Interviewer: The site mixes greasy and aromatic side chains with an acidic loop and a helix bearing polar groups. How does a nanobody cover the first while satisfying the rest? The target is a nuclear transport factor 2 family protein from the Terrabacteria group.

Target: MTPKELFDRQMEYLQAKAVDPLIDNNYNEDAELISLVGDPFVVKGSAALKTHFRNYLAQTGDFQEIVLTKVVETEDTFAVEAQVTLNQNGQIIQIGVYDAFHLQNGKIARHFTGIK

Starting nanobody: DVQLQESGGGSVQAGGSLTLSCTASGLMYQLYDMGWYRQAPGKERELIATITSGGRTKYKDSVQGRFIITRDNTGDNTKSTVTLQMNRLKPEDTAVYYCNTENVEFGIETWGQGTRVTVSS

Folding the sequences together gives this model.
Amino acid sequence: MTPKELFDRQMEYLQAKAVDPLIDNNYNEDAELISLVGDPFVVKGSAALKTHFRNYLAQTGDFQEIVLTKVVETEDTFAVEAQVTLNQNGQIIQIGVYDAFHLQNGKIARHFTGIK
Amino acid sequence: DVQLQESGGGSVQAGGSLTLSCTASGLMYQLYDMGWYRQAPGKERELIATITSGGRTKYKDSVQGRFIITRDNTGDNTKSTVTLQMNRLKPEDTAVYYCNTENVEFGIETWGQGTRVTVSS
């Protein structure tokens, strides 16, 4: 599975809020999410990642649109700058995000995330 | 989604102390700043203290050294409790105090219902 193909599946899982298959199919068991949003923090391991994404996705509202404005792909990396439009109970939120995915063995080993 | 429960208000003589508490639930605490605002009669609501998920604090000059904000993120990834210790209270501290959370990614705020603090001379 190419980094692009994994990223496309990532987007499908996120929009469906399908946390268990998101983590089980896309992330290595010992994967790390490194967040630079607010105070930096790290989430490590499948169980912690599932808890993290359940809590995160409960608060996003509905994903209305994701526009990739910059894309970098290598043999084992997919990185994007994106404009995300969310609908939170009728309130439209637009944010710029950066996400980078480093793959090992066809799954995410490290996931960096931040906001513009 | 985020629910706030405030407690701790009341009346006190000048020079006294009060502690306000606010528990936020239904959040992923790492992505939320928390704080306290107050609104005195006839005045605009003003920010008085904030604390990040990592414990960094900021205070309005008029309360610096008298008020102490602390935050406890333990026990539950979905809960965070912020406490405002208010010391050496003055009549001008009389206000309704509001707990606030802000999602640092989305900028969405949630407000408590307000807690009245009255300081008598």

Designer: Its three binding loops, the CDRs, share the work. Every structure and binding effect here comes from computation, not measurement. Numbering runs sequentially along each chain, without an antibody scheme. Each candidate is built on and compared with the reference, the best design so far.

Interviewer: What does S53P do? The binder's Ser53, in CDR2, only grazes the target's loop residue Asp39.

Designer: It is predicted to bind far worse, with no reliable placement on the target. Proline restricts the backbone and removes its NH, which may distort CDR2.

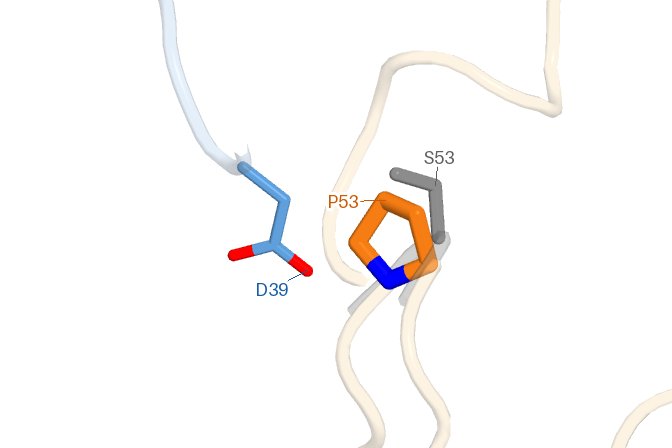
S53P overlaid on the reference pose near target Asp39, with the old side chain gray, the new one orange and target residues blue. In every panel, a dashed line is a polar contact in that particular model; the description keeps to bonds found in a majority of the models.

Interviewer: And Q30N? Gln30 in CDR1 rests against the target's Phe41.

Designer: That is expected to hurt. Asn30 still meets Phe41, so the contacts don't explain it, though a shorter side chain might cover the ring less well.

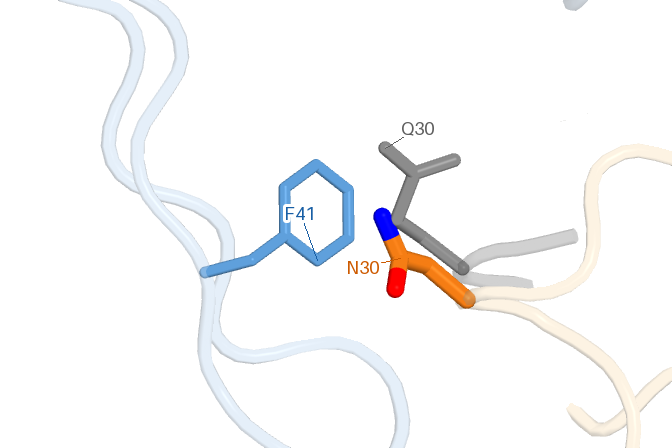
Q30N beside target Phe41.

Interviewer: Gly54 in CDR2 hydrogen-bonds through its backbone to the target's Asp39. What about G54L?

Designer: It is computed to be strongly unfavorable, and no dependable pose emerges. Leucine may crowd the target loop, or resist a backbone shape that glycine adopts easily.

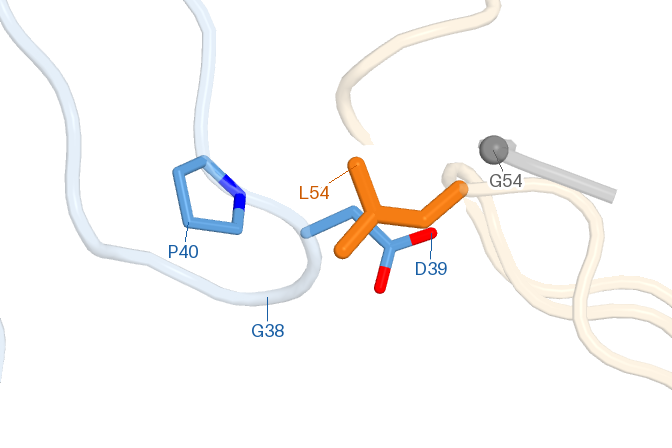
G54L overlaid on the reference pose near target Gly38, Asp39 and Pro40.

Interviewer: Take G26L+S53E+F106N. Gly26 in CDR1 makes a backbone hydrogen bond to the target's Gln59, Ser53 skims Asp39, and Phe106 in CDR3 sits against the target's Tyr56, Thr60, Leu86 and Ile95.

Designer: This candidate is predicted to bind much worse, and its position is uncertain. Replacing a ring with a small amide in a greasy patch looks costly, as does putting an acid near Asp39, but the mutations can't be judged separately.

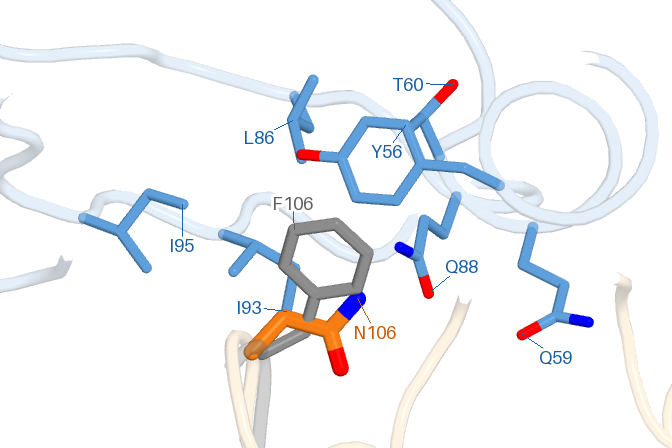
F106N overlaid on the reference pose among target Tyr56, Gln59, Thr60, Leu86, Gln88, Ile93 and Ile95.

Interviewer: How about G26A+G54V+V104S? The glycines bond to Gln59 and Asp39 respectively, and Val104 in CDR3 touches the target's Val37.

Designer: The set is expected to hurt badly, leaving no trustworthy pose. Valine at 54 could pose the same problem as leucine, although the other two mutations may contribute.

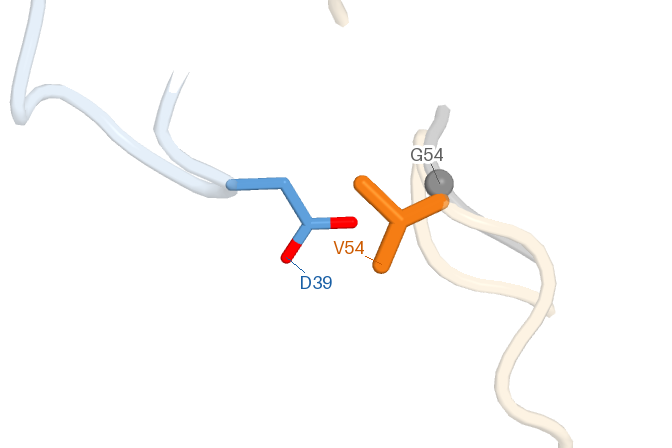
G54V overlaid on the reference pose near target Asp39.

Interviewer: What happens with G26Y alone, at the glycine that bonds to Gln59?

Designer: It is predicted to bind far worse, without a settled binding mode. A large ring may not fit where CDR1 meets the target helix. The starting design remains the reference.

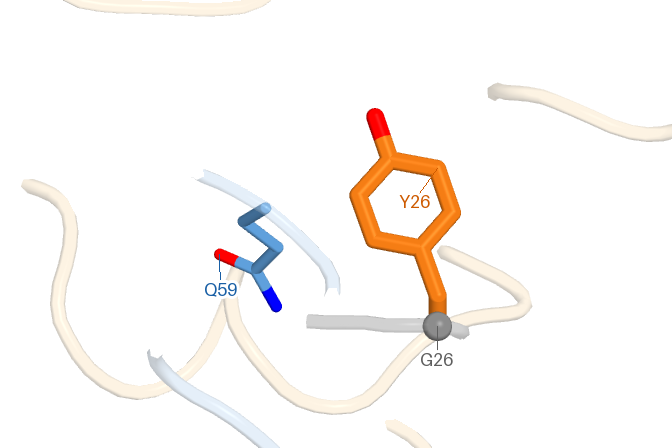
G26Y overlaid on the reference pose near target Gln59.

Interviewer: M28I+L31I+Y32H is all in CDR1. Met28 lies against the target's His52, Asn55 and Tyr56, and Leu31 against Val37, Phe41 and Tyr56. Tyr32 leans on Gln59 and hydrogen-bonds to it.

Designer: Together they are computed to be favorable, and this becomes the reference. Ile28 keeps the old partners and adds Phe41. Ile31 holds Val37 and Phe41 but leaves Tyr56, while His32 retains the hydrogen bond to Gln59 without the packing.

Elsewhere, the binder's Leu27 gains a backbone hydrogen bond to Asn55, and Gln30 settles against Asp39, bonding backbone to backbone. Gly26 loses its bond to Gln59, and CDR2 gives up Thr52's hydrogen bond and Arg56's salt bridge to Asp39. The branched isoleucines may seat CDR1 more snugly, but no single mutation can take the credit.

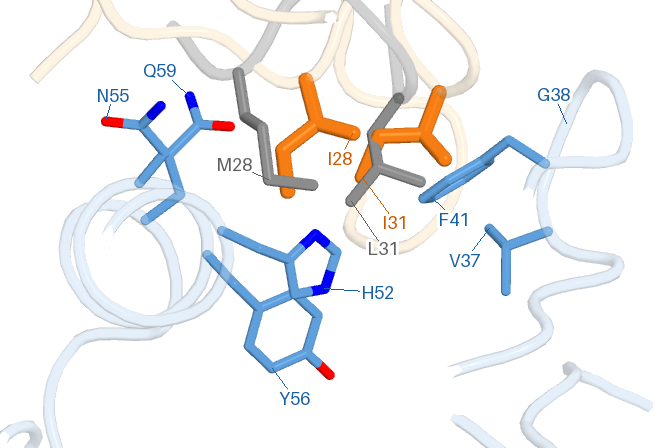
M28I and L31I among target Val37, Gly38, Phe41, His52, Asn55, Tyr56 and Gln59.

Interviewer: What of G26Y+Q30N+E105Q? Gly26 now just brushes Asn55, and Gln30 meets Asp39 and Phe41. Glu105 in CDR3 lies against the target's Val37, Tyr56, Ile95 and Ile115, and hydrogen-bonds to Tyr56.

Designer: That is computed to be very unfavorable, with no credible pose. Tyr26 was damaging alone earlier and could be enough here, so we learn little about whether 105 needs its charge.

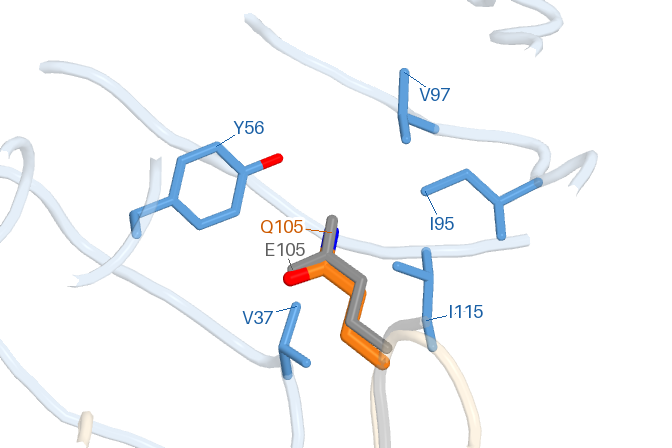
E105Q among target Val37, Tyr56, Ile95, Val97 and Ile115.

Interviewer: And L27G+G54L+I108G? Leu27 and Gly54 make backbone bonds to Asn55 and Asp39 respectively, while Ile108 in CDR3 contacts the target's Gln88 and Ile93.

Designer: Binding is predicted to be far worse, and the nanobody finds no clear placement. Leu54 is already suspect. The new glycines also remove nonpolar bulk and could loosen their loops, but their share is unknown.

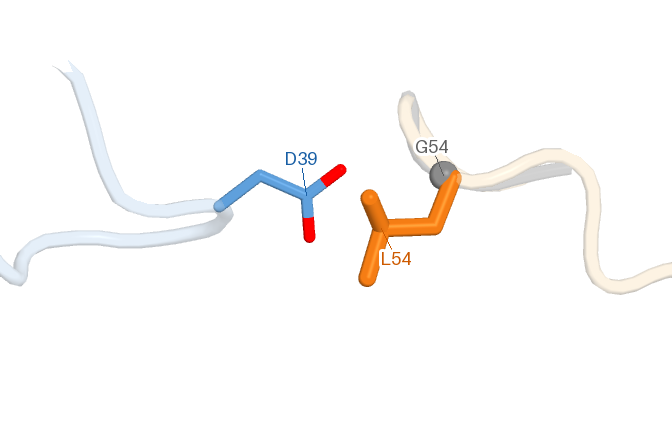
G54L overlaid on the reference pose beside target Asp39.

Interviewer: Consider Q30N+I31L+D33V. Gln30 engages Asp39 and Phe41, Ile31 touches Val37 and Phe41, and Asp33 in CDR1 has no lasting target contact.

Designer: The combination is expected to hurt. Asn30 keeps its contacts and adds a hydrogen bond to the Asp39 backbone, Leu31 keeps both partners, and Val33 stays off the target. The backbones of Gly26 and Ser53 gain bonds to Gln59 and Asp39 respectively, but Glu105 loses touch with Ile95. Perhaps that packing outweighs the added hydrogen bonds; which mutation is responsible is unclear.

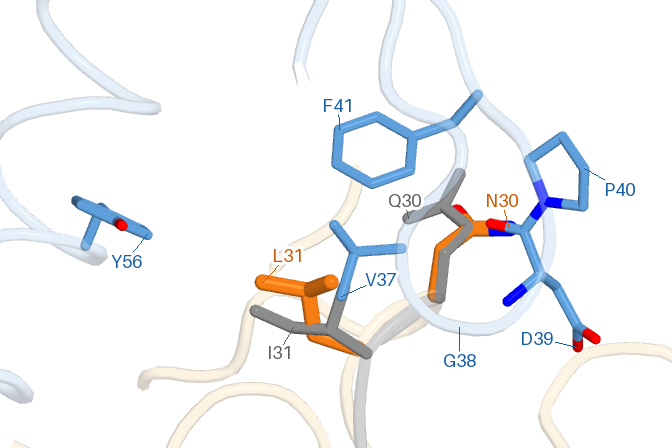
Q30N and I31L near target Val37, Gly38, Asp39, Pro40, Phe41 and Tyr56.

Interviewer: How does G26Y fare alone on this reference, where Gly26 hardly reaches Asn55?

Designer: It is predicted to bind much worse, again without a reliable pose. Gly26 has no bond to Gln59 to lose here, which points toward the ring's bulk or an altered loop shape.

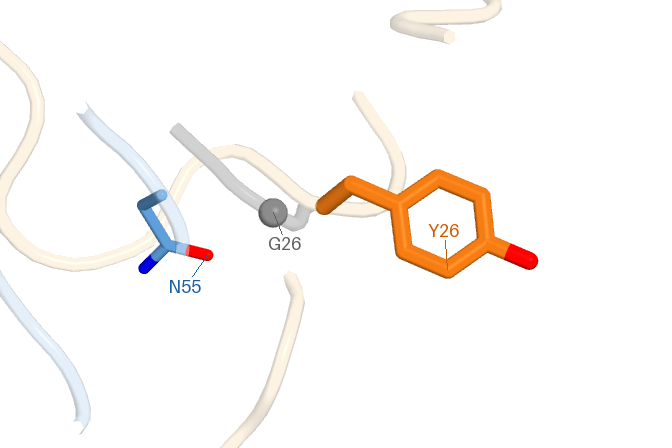
G26Y near target Asn55.

Interviewer: Next door is L27F. Leu27 bonds to Asn55 through its backbone.

Designer: That is expected to help, and Phe27 joins the reference. The backbone bond persists and no new contact appears, so the interface doesn't explain the gain. The ring might steady CDR1 within the nanobody.

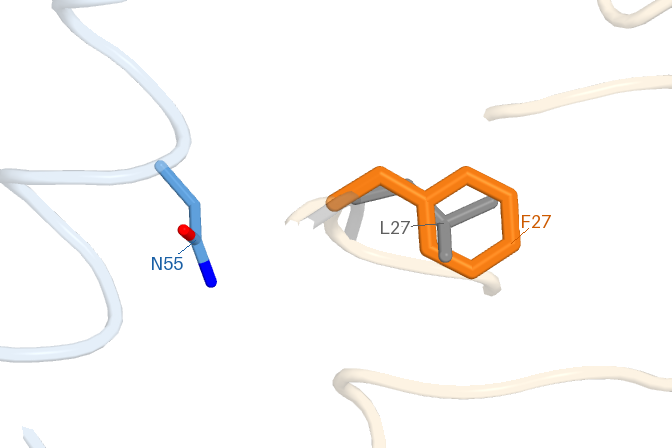
L27F beside target Asn55.

Interviewer: What does Q30N do in this setting, with Gln30 against Phe41 and Asp39 and bonded to the latter's backbone?

Designer: It is predicted to bind about the same, so Gln30 stays. Asn30 preserves those contacts and adds a hydrogen bond to the Asp39 backbone. That may offset its shorter reach, since in the starting design it lacked this bond and was unfavorable.

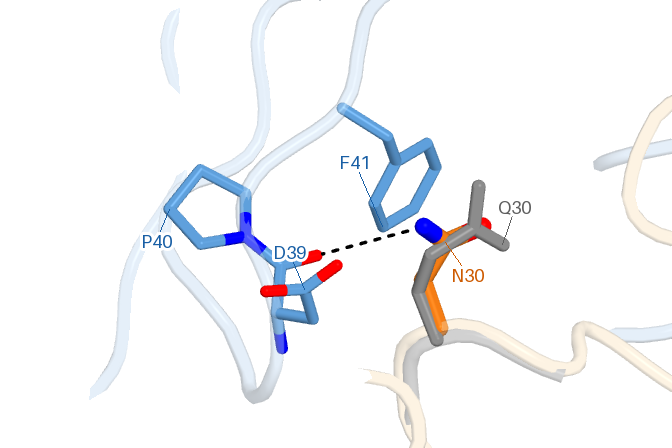
Q30N beside target Asp39, Pro40 and Phe41.

Interviewer: In this reference, Asn103 in CDR3 rests on the target's Gln59 and hydrogen-bonds to it. What about N103S?

Designer: It is computed to be strongly unfavorable. Ser103 scarcely reaches Gln59, and a backbone bond gained between Gly54 and Asp39 doesn't compensate. Serine is probably too short to replace the pairing of two amides.

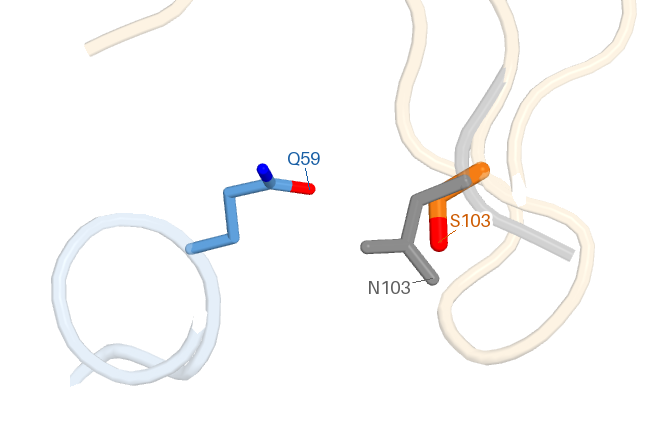
N103S beside target Gln59.

Interviewer: And G26D, where the glycine makes only glancing contact with Asn55?

Designer: This candidate is predicted to bind better and becomes the reference. Asp26 still only skims Asn55, but the binder's framework residue Asp1 gains a hydrogen bond to Gln59. The benefit may be indirect, through a shift of the nearby N-terminus. Position 26 evidently need not be glycine.

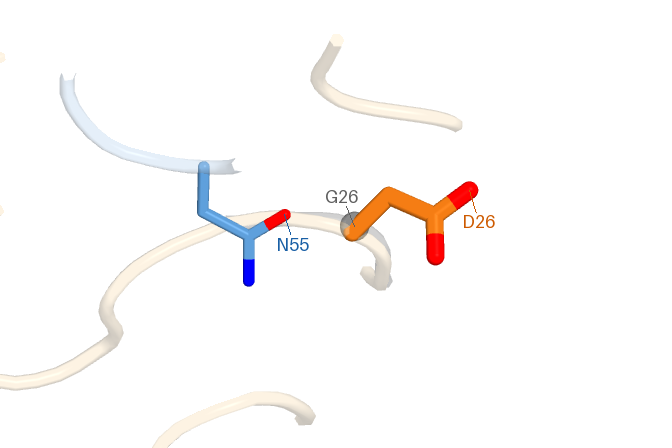
G26D near target Asn55.

Interviewer: What about D26E+F27V+S53D? Asp26 brushes Asn55, Phe27 bonds to it through the backbone, and Ser53 now rests against Asp39.

Designer: These are expected to hurt severely, and no convincing pose remains. Asp53 could repel the target's Asp39, and Val27 gives up the favorable ring, but neither is isolated from the change at 26.

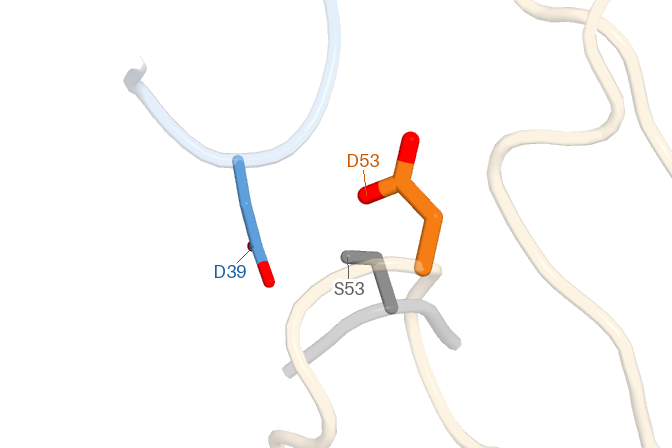
S53D overlaid on the reference pose near target Asp39.

Interviewer: Which design comes out best overall?

Designer: The one carrying G26D+L27F+M28I+L31I+Y32H. It is predicted to bind far better than the start, with a confidently modelled interface.

Final nanobody: DVQLQESGGGSVQAGGSLTLSCTASDFIYQIHDMGWYRQAPGKERELIATITSGGRTKYKDSVQGRFIITRDNTGDNTKSTVTLQMNRLKPEDTAVYYCNTENVEFGIETWGQGTRVTVSS

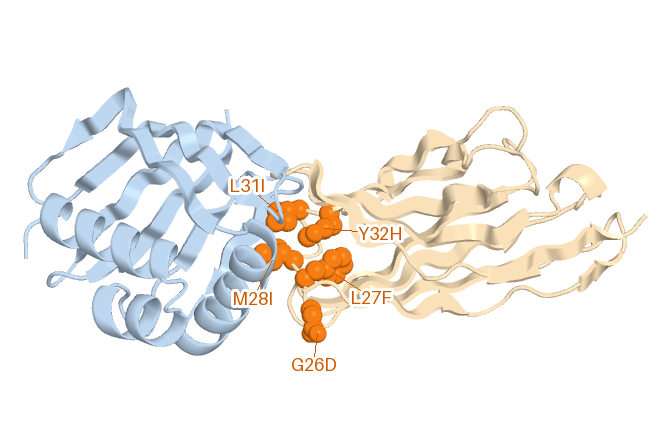
The whole final complex, with the target pale blue, the binder pale orange and side chains that differ from the start as orange spheres.

Interviewer: So what does this target want from a binder?

Designer: The predictions favor nonpolar cover with well-placed polar partners. In CDR1, Ile28 and Ile31 together cover the target's Val37, Phe41, His52 and Tyr56. In CDR3, Glu105 bonds to Tyr56, Phe106 covers Tyr56, Leu86 and Ile95, and Ile108 meets Ile93, although none of these is changed alone. The target's Gln59 takes hydrogen bonds from Asp1, His32 and Asn103, and the amide at 103 seems especially valuable. Backbone bonds run from Phe27 to Asn55 and from Gln30 and Gly54 to Asp39. Aspartate is preferred at 26 and phenylalanine at 27, probably for indirect reasons.

The predictions argue against tyrosine at 26, proline at 53, bulk at 54 and serine at 103. More tentatively, they disfavor acids at 53, next to the target's Asp39, and trading nonpolar packing for extra hydrogen bonds.